Target, MCBG-like protein from Bacteroidota: MENLINIDVVFEKLSLFNQTLRNREFDGCIFRNCDFSGSDLSNNTFTDCEFHNCNLGMAKLRETGLKTVSFTSCKLIGVRFDETEEFLFSVSFDNSILDYACFENKKMPKTTFSYCSLRETIFIGANLTDSDFDHCNLEGAIFNETELKECDFTTAYNFAIDPEFNPMKKAKFSTEALPSLLTKYDIKII

Starting minibinder: GIDLSKLTDKQRRFVEKQKEILARYIAEALEDLESGELDEEETRAKIRSGIERFLNKLEAVAESAQ

In silico complex, binder last:
Amino acid sequence: MENLINIDVVFEKLSLFNQTLRNREFDGCIFRNCDFSGSDLSNNTFTDCEFHNCNLGMAKLRETGLKTVSFTSCKLIGVRFDETEEFLFSVSFDNSILDYACFENKKMPKTTFSYCSLRETIFIGANLTDSDFDHCNLEGAIFNETELKECDFTTAYNFAIDPEFNPMKKAKFSTEALPSLLTKYDIKII
Amino acid sequence: GIDLSKLTDKQRRFVEKQKEILARYIAEALEDLESGELDEEETRAKIRSGIERFLNKLEAVAESAQ
């Protein structure tokens, strides 16, 4: 990939497996069926970009800007979003696997996760105000000092969230999932 | 200088988007100064860095238009 600035480009079946691509600008680009697993994608900027059916597992995104970027049907296993550029960070995920990904201390209000696997995903210290976890598996996901005000968990499952350490004013939960807020007390609910 | 006279429509839209992004970047730096999160020297350095990155992008897109 020779161009430093890429505008309205569609990348199809691009493979950067375990390769390095840095210092590039992508604006309005679409990535389809690409393999970025294990790649070093640090110091790039993606603005108004879409990733479809891409593998970004264990990809490095240090100081990479993600400004209005969507991921659909992507594998994002172990990706450290906490290391991305903070300015204008805005992402959405649909039908994607984010197991072991990290959003520690990320300011990401109004973020949508839809039909995602979020097993063991780290949200410690994140601001997720008004975010949506629609049909998401949150097994082992870690919420600690996480701002959850106005979040929608009504269709999320397998979570364990301590209300004492995670502000959740006006957050929505299904009635069936309320015991998931009491896990730390090790009580039996029949 | 940076010659922008030969930009395509796509490149021109990209430049306009980058101008808007820079404006937001500067506004946020100034808000951080007002709140005390940044001092004046830090704010000037942050704004200068943003302008430098913006000009580098303009230069790169202008070269690709040649």

All structures and binding outcomes here were computed predictions, not measurements.

## Variant 1: F14V+R24K

With F14V+R24K applied, predicted binding was greatly reduced. In the starting design, Phe14 on binder helix 1 lay against the target's strand residues Ile5, Ile7, Glu25 and Asp27, while binder Arg24 rested on Leu88 in a target loop. The variant could not be placed reliably on the target, so its contacts were unknown. Losing the broad aromatic ring was a plausible cause, although the swaps were not separated here. The starting design remained the parent sequence.

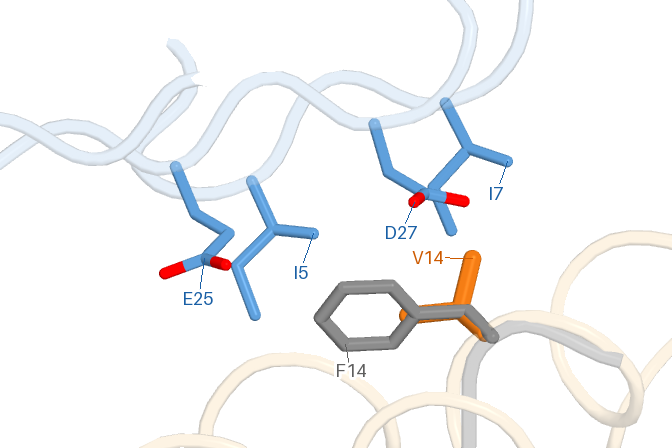
F14V laid onto the earlier design's pose, with the old side chain in gray, the new one in orange, and target Ile5, Ile7, Glu25 and Asp27 in blue. Each close-up shows one of several predicted models, with close polar atoms joined by dashes; the text goes by what most predictions agree on, which may be fewer bonds.

## Variant 2: I21F+R24L

As for I21F+R24L, this binder was predicted to hold the target more tightly. On helix 1, Ile21 had only grazed target Thr47, Lys67, Phe87 and Leu88, whereas the larger Phe21 settled against Thr47, Lys67 and Leu88. Binder position 24 shifted from target Leu88 to Phe87 on becoming leucine, and binder Glu28 lost its packing against Phe87. More nonpolar surface probably suited this hydrophobic target loop, though neither swap could be credited alone. Both were carried into the parent sequence.

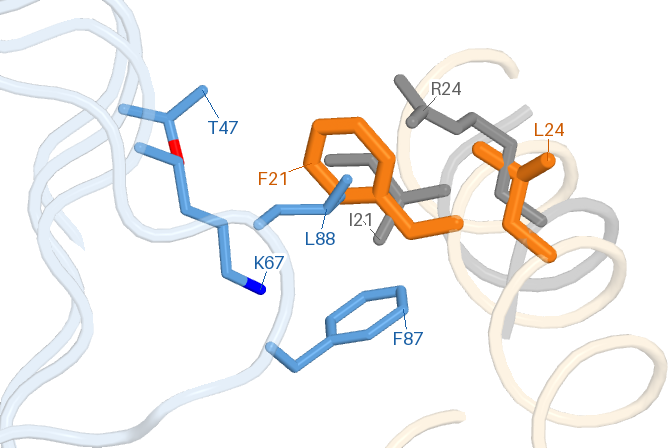
I21F+R24L with target Thr47, Lys67, Phe87 and Leu88.

## Variant 3: E28G+A60W

Introducing E28G+A60W gave no real shift in modelled binding. Binder Glu28 had only brushed target Phe87, and glycine made no lasting contact. On helix 2, Ala60 had touched target Ile5, and tryptophan extended that contact to Asn3 and Leu4. Either the added surface was worth little, or a cost such as placing glycine in a helix offset it. Neither swap was kept.

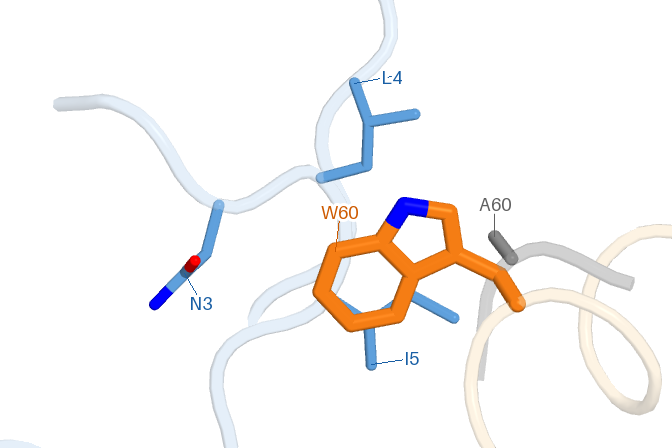
A60W with target Asn3, Leu4 and Ile5.

## Variant 4: F21I+K57S

The expected effect of F21I+K57S on affinity was detrimental. Binder Ile21 retained target Leu88 but gave up Thr47 and Lys67. On helix 2, Lys57 had lain along target Glu25 and formed a salt bridge with it, while serine offered only a hydrogen bond.

Elsewhere, binder Lys10 gained a hydrogen bond to the backbone of target Ile7, binder Glu28 returned to target Phe87, and binder Arg53 came near the like-charged target Lys67. Poorer charge pairing, reduced packing or both could have explained the decline. The parent sequence was unchanged.

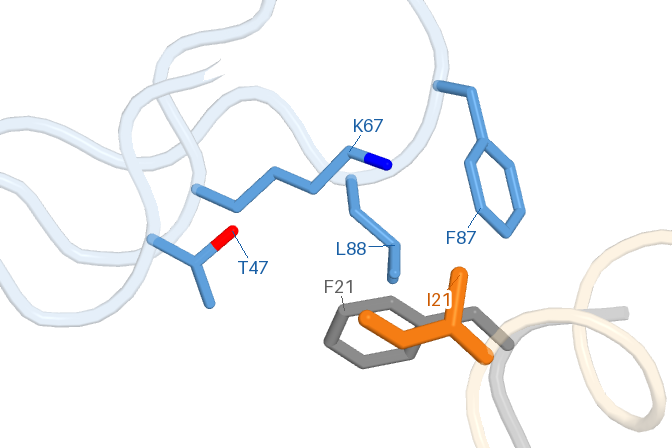
F21I with target Thr47, Lys67, Phe87 and Leu88.

## Variant 5: F21V

With F21V applied, computed binding was reduced. The binder's phenylalanine had spanned target Thr47, Lys67 and Leu88, but valine only skimmed Lys67 and Phe87, and was probably too short to fill the site. Binder Lys10 again bonded to the target's Ile7 backbone and binder Glu28 again met target Phe87, without making up the difference. Phe21 stayed.

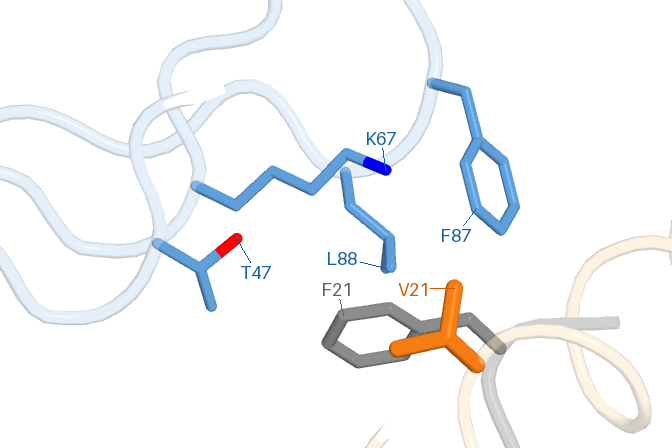
F21V with target Thr47, Lys67, Phe87 and Leu88.

## Variant 6: A60I+S64Q

In the case of A60I+S64Q, the binder was predicted to bind more tightly. Both swaps lay on helix 2, facing the target's N-terminal stretch. Binder Ile60 covered target Leu4 as well as Ile5, which alanine had already reached. Binder Ser64 had lacked a stable partner, whereas Gln64 leaned on target Asn3 and hydrogen bonded to the backbone of Leu4 and Ile5. Binder Lys10 also gained its bond to the target's Ile7 backbone.

The longer side chains apparently closed a gap, one with nonpolar bulk and the other with an amide suited to exposed backbone. The pair joined the parent sequence.

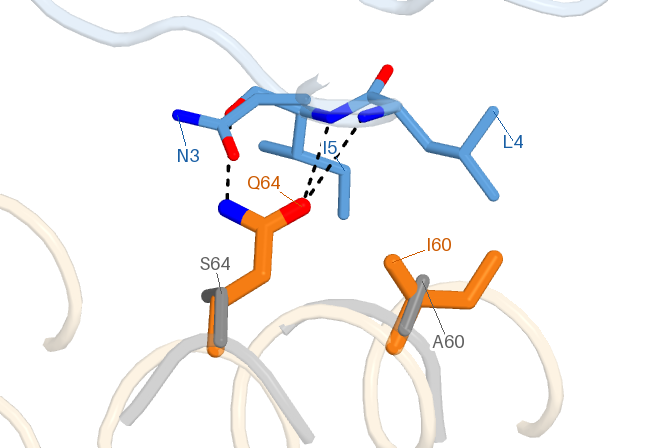
A60I+S64Q with target Asn3, Leu4 and Ile5.

## Variant 7: R53K

Introducing R53K left predicted binding about the same. Neither arginine nor lysine at this helix 2 position made a persistent target contact, and the positive charge was conserved. The parent sequence retained Arg53.

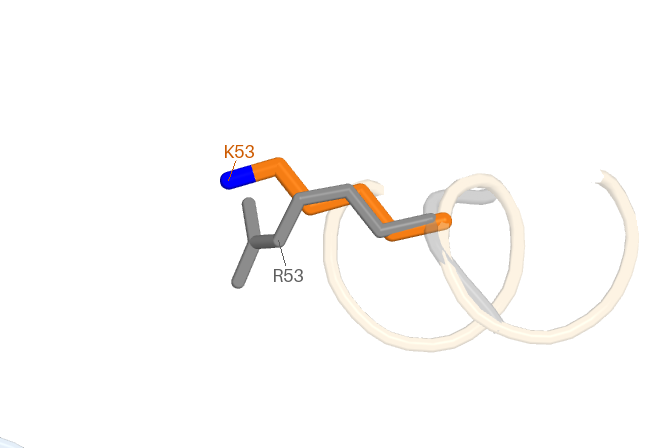
R53K, with no target residue close enough to be drawn.

## Variant 8: E20V

The computed effect of E20V on affinity was beneficial. Neither Glu20 nor Val20 on binder helix 1 engaged the target consistently, so the contacts did not explain the gain. Removing a negative charge may have helped against a site with several acidic residues, but that was conjecture. Val20 was carried forward.

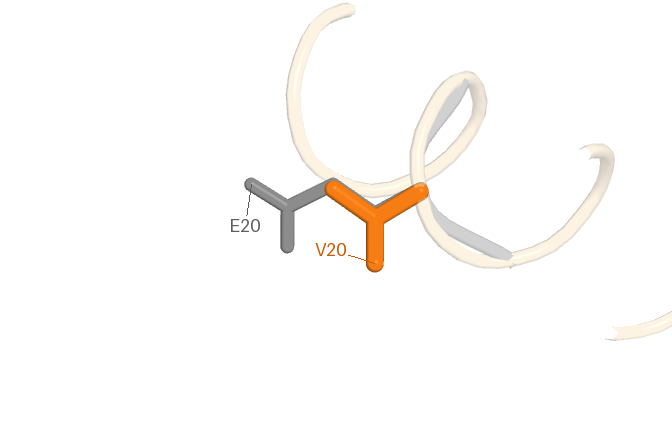
E20V, with no target residue near enough to appear.

## Variant 9: F21I

With F21I applied alone, predicted binding was roughly maintained. Binder Ile21 again kept target Leu88 and lost Thr47 and Lys67, while binder Glu28 regained target Phe87. An aromatic ring therefore seemed dispensable in this background. That pointed toward K57S in the loss of variant 4, and perhaps R24L in the gain of variant 2, although the parent sequences differed. Phe21 was retained.

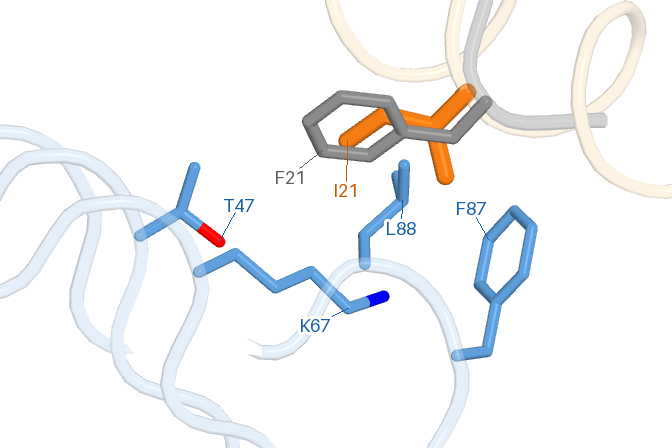
F21I beside target Thr47, Lys67, Phe87 and Leu88.

## Variant 10: F14M+Y25A

As for F14M+Y25A, this binder was modelled as binding more loosely. Its Met14 kept target Ile5, Ile7 and Asp27 but lost Glu25. Further along helix 1, Ala25 still touched target Phe87, though with a much smaller side chain than tyrosine. Binder Val61 picked up target Ile5. The loss of either aromatic ring could have thinned the packing, and neither swap was adopted.

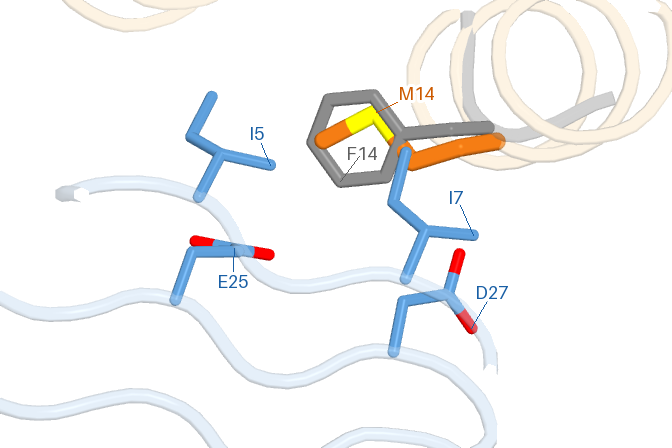
F14M with target Ile5, Ile7, Glu25 and Asp27.

## Variant 11: F14V

Introducing F14V alone brought a decline in predicted binding. Binder Val14 reached target Ile7 and Asp27 but no longer Ile5 or Glu25. Binder Val61 moved onto target Ile5, and binder Leu24 lost a contact it had by then formed with target Leu88. This single swap suggested that a small branched side chain could not cover the target's strands as the flat ring did. Phe14 stayed.

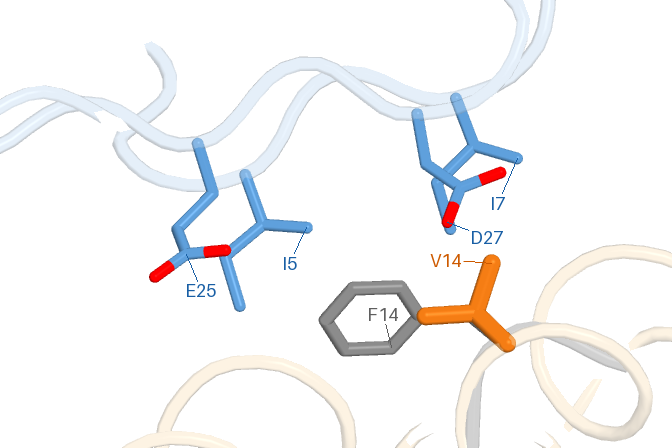
F14V with target Ile5, Ile7, Glu25 and Asp27.

## Variant 12: Q64S

The predicted effect of Q64S on affinity was detrimental. In the parent sequence, Gln64 rested against target Asn3 and hydrogen bonded to the Ile5 backbone. Serine did neither, and a new contact between binder Val61 and target Ile5 did not compensate. Because binder Ile60 was still present, this reversion indicated that glutamine contributed in its own right, probably through its reach. Gln64 was kept.

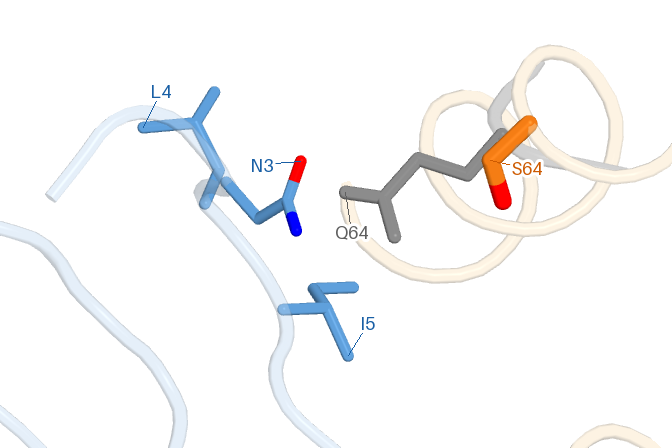
Q64S with target Asn3, Leu4 and Ile5.

## Variant 13: Q11L

With Q11L applied, modelled binding was reduced. Both glutamine and leucine at this helix 1 position lay against target Ile7, and the losses appeared elsewhere. Binder Lys10 no longer bonded to the target's Ile7 backbone, and binder Gln64 came away from target Asn3. Leucine looked like a natural match for isoleucine, but it may have altered how the binder sat. The parent sequence kept Gln11.

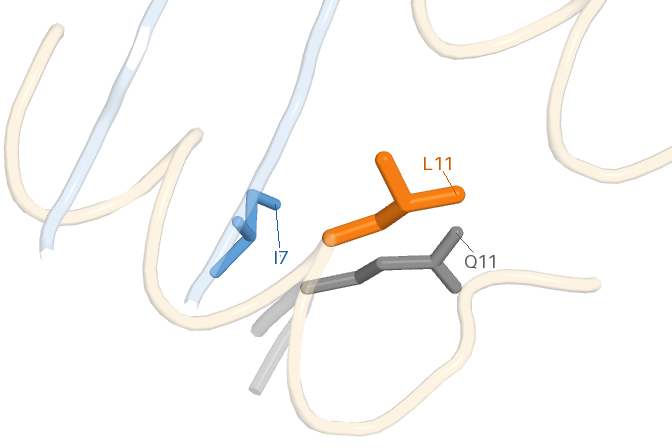
Q11L with target Ile7.

## Variant 14: F14M+K17R

In the case of F14M+K17R, the binder was expected to bind more loosely. Its Met14 this time reached the same target residues as phenylalanine. On the same helix, Arg17 preserved lysine's salt bridges to target Asp27 and Asp48 but lay against Thr47 instead of Asp27. Binder Gln18 gained a hydrogen bond to target Glu25. The contacts offered no clear explanation, and neither swap could be singled out. Both were dropped.

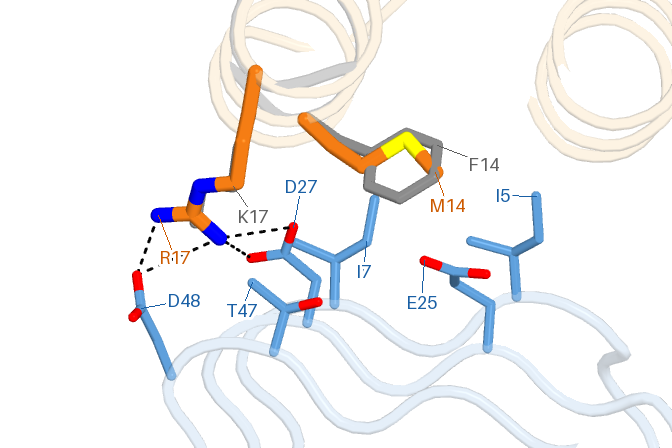
F14M+K17R with target Ile5, Ile7, Glu25, Asp27, Thr47 and Asp48.

## Variant 15: T8N

Introducing T8N produced no appreciable shift in computed binding. This exchange of small polar residues lay in a binder loop, where neither had a regular partner on the target. Thr8 remained.

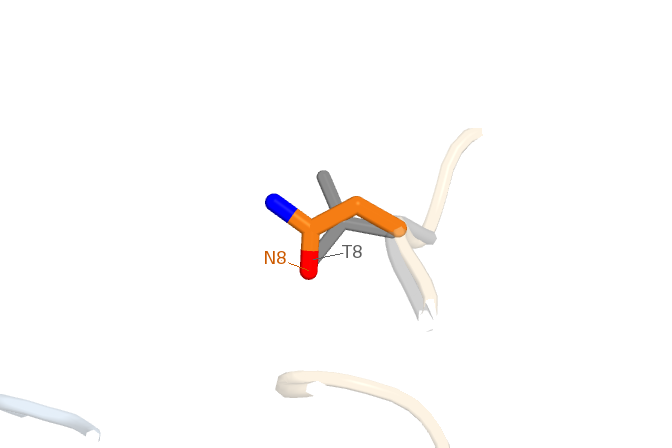
T8N, with no target residue within drawing range.

## Final design

The best design carried E20V+I21F+R24L+A60I+S64Q. It had a confidently modelled interface and was predicted to bind far better than the start.

Final sequence: GIDLSKLTDKQRRFVEKQKVFLALYIAEALEDLESGELDEEETRAKIRSGIERFLNKLEIVAEQAQ

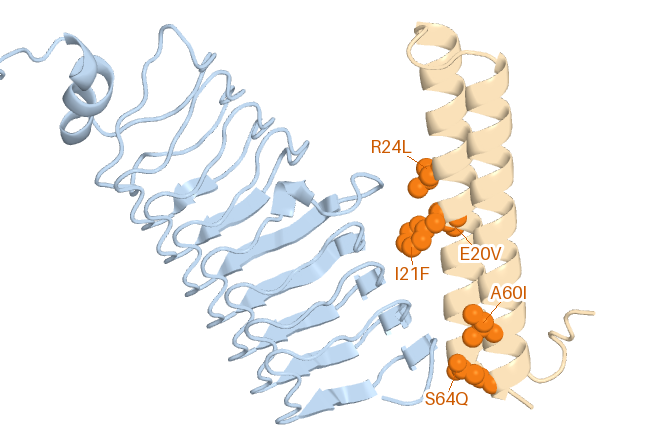
The whole final complex, with the target in pale blue, the binder in pale orange, and side chains that differ from the start as orange spheres.

## What the predictions favored

On binder helix 1, the predictions favored a broad aromatic side chain, Phe14, across target Ile5, Ile7, Glu25 and Asp27. Positive binder residues met the surrounding target acids: Arg13 paired with Asp8, Lys17 with Asp27 and Asp48, and Lys57 on helix 2 with Glu25.

Around the target's Phe87 and Leu88 loop, the preferred binder presented bulky, largely nonpolar residues in Phe21, Leu24 and Tyr25, with isoleucine tolerated at 21 in the final background. Along the target's N-terminal stretch, it combined packing by Gln11 and Ile60 with long polar side chains, Lys10 and Gln64, that reached the target backbone. Valine was favored over glutamate at binder position 20 for reasons the contacts did not reveal.

The predictions argued against valine at binder positions 14 and 21, leucine at 11 and serine at 64. F14M, K17R, R24K, Y25A and K57S appeared only in unfavorable pairs, so the case against each was less certain.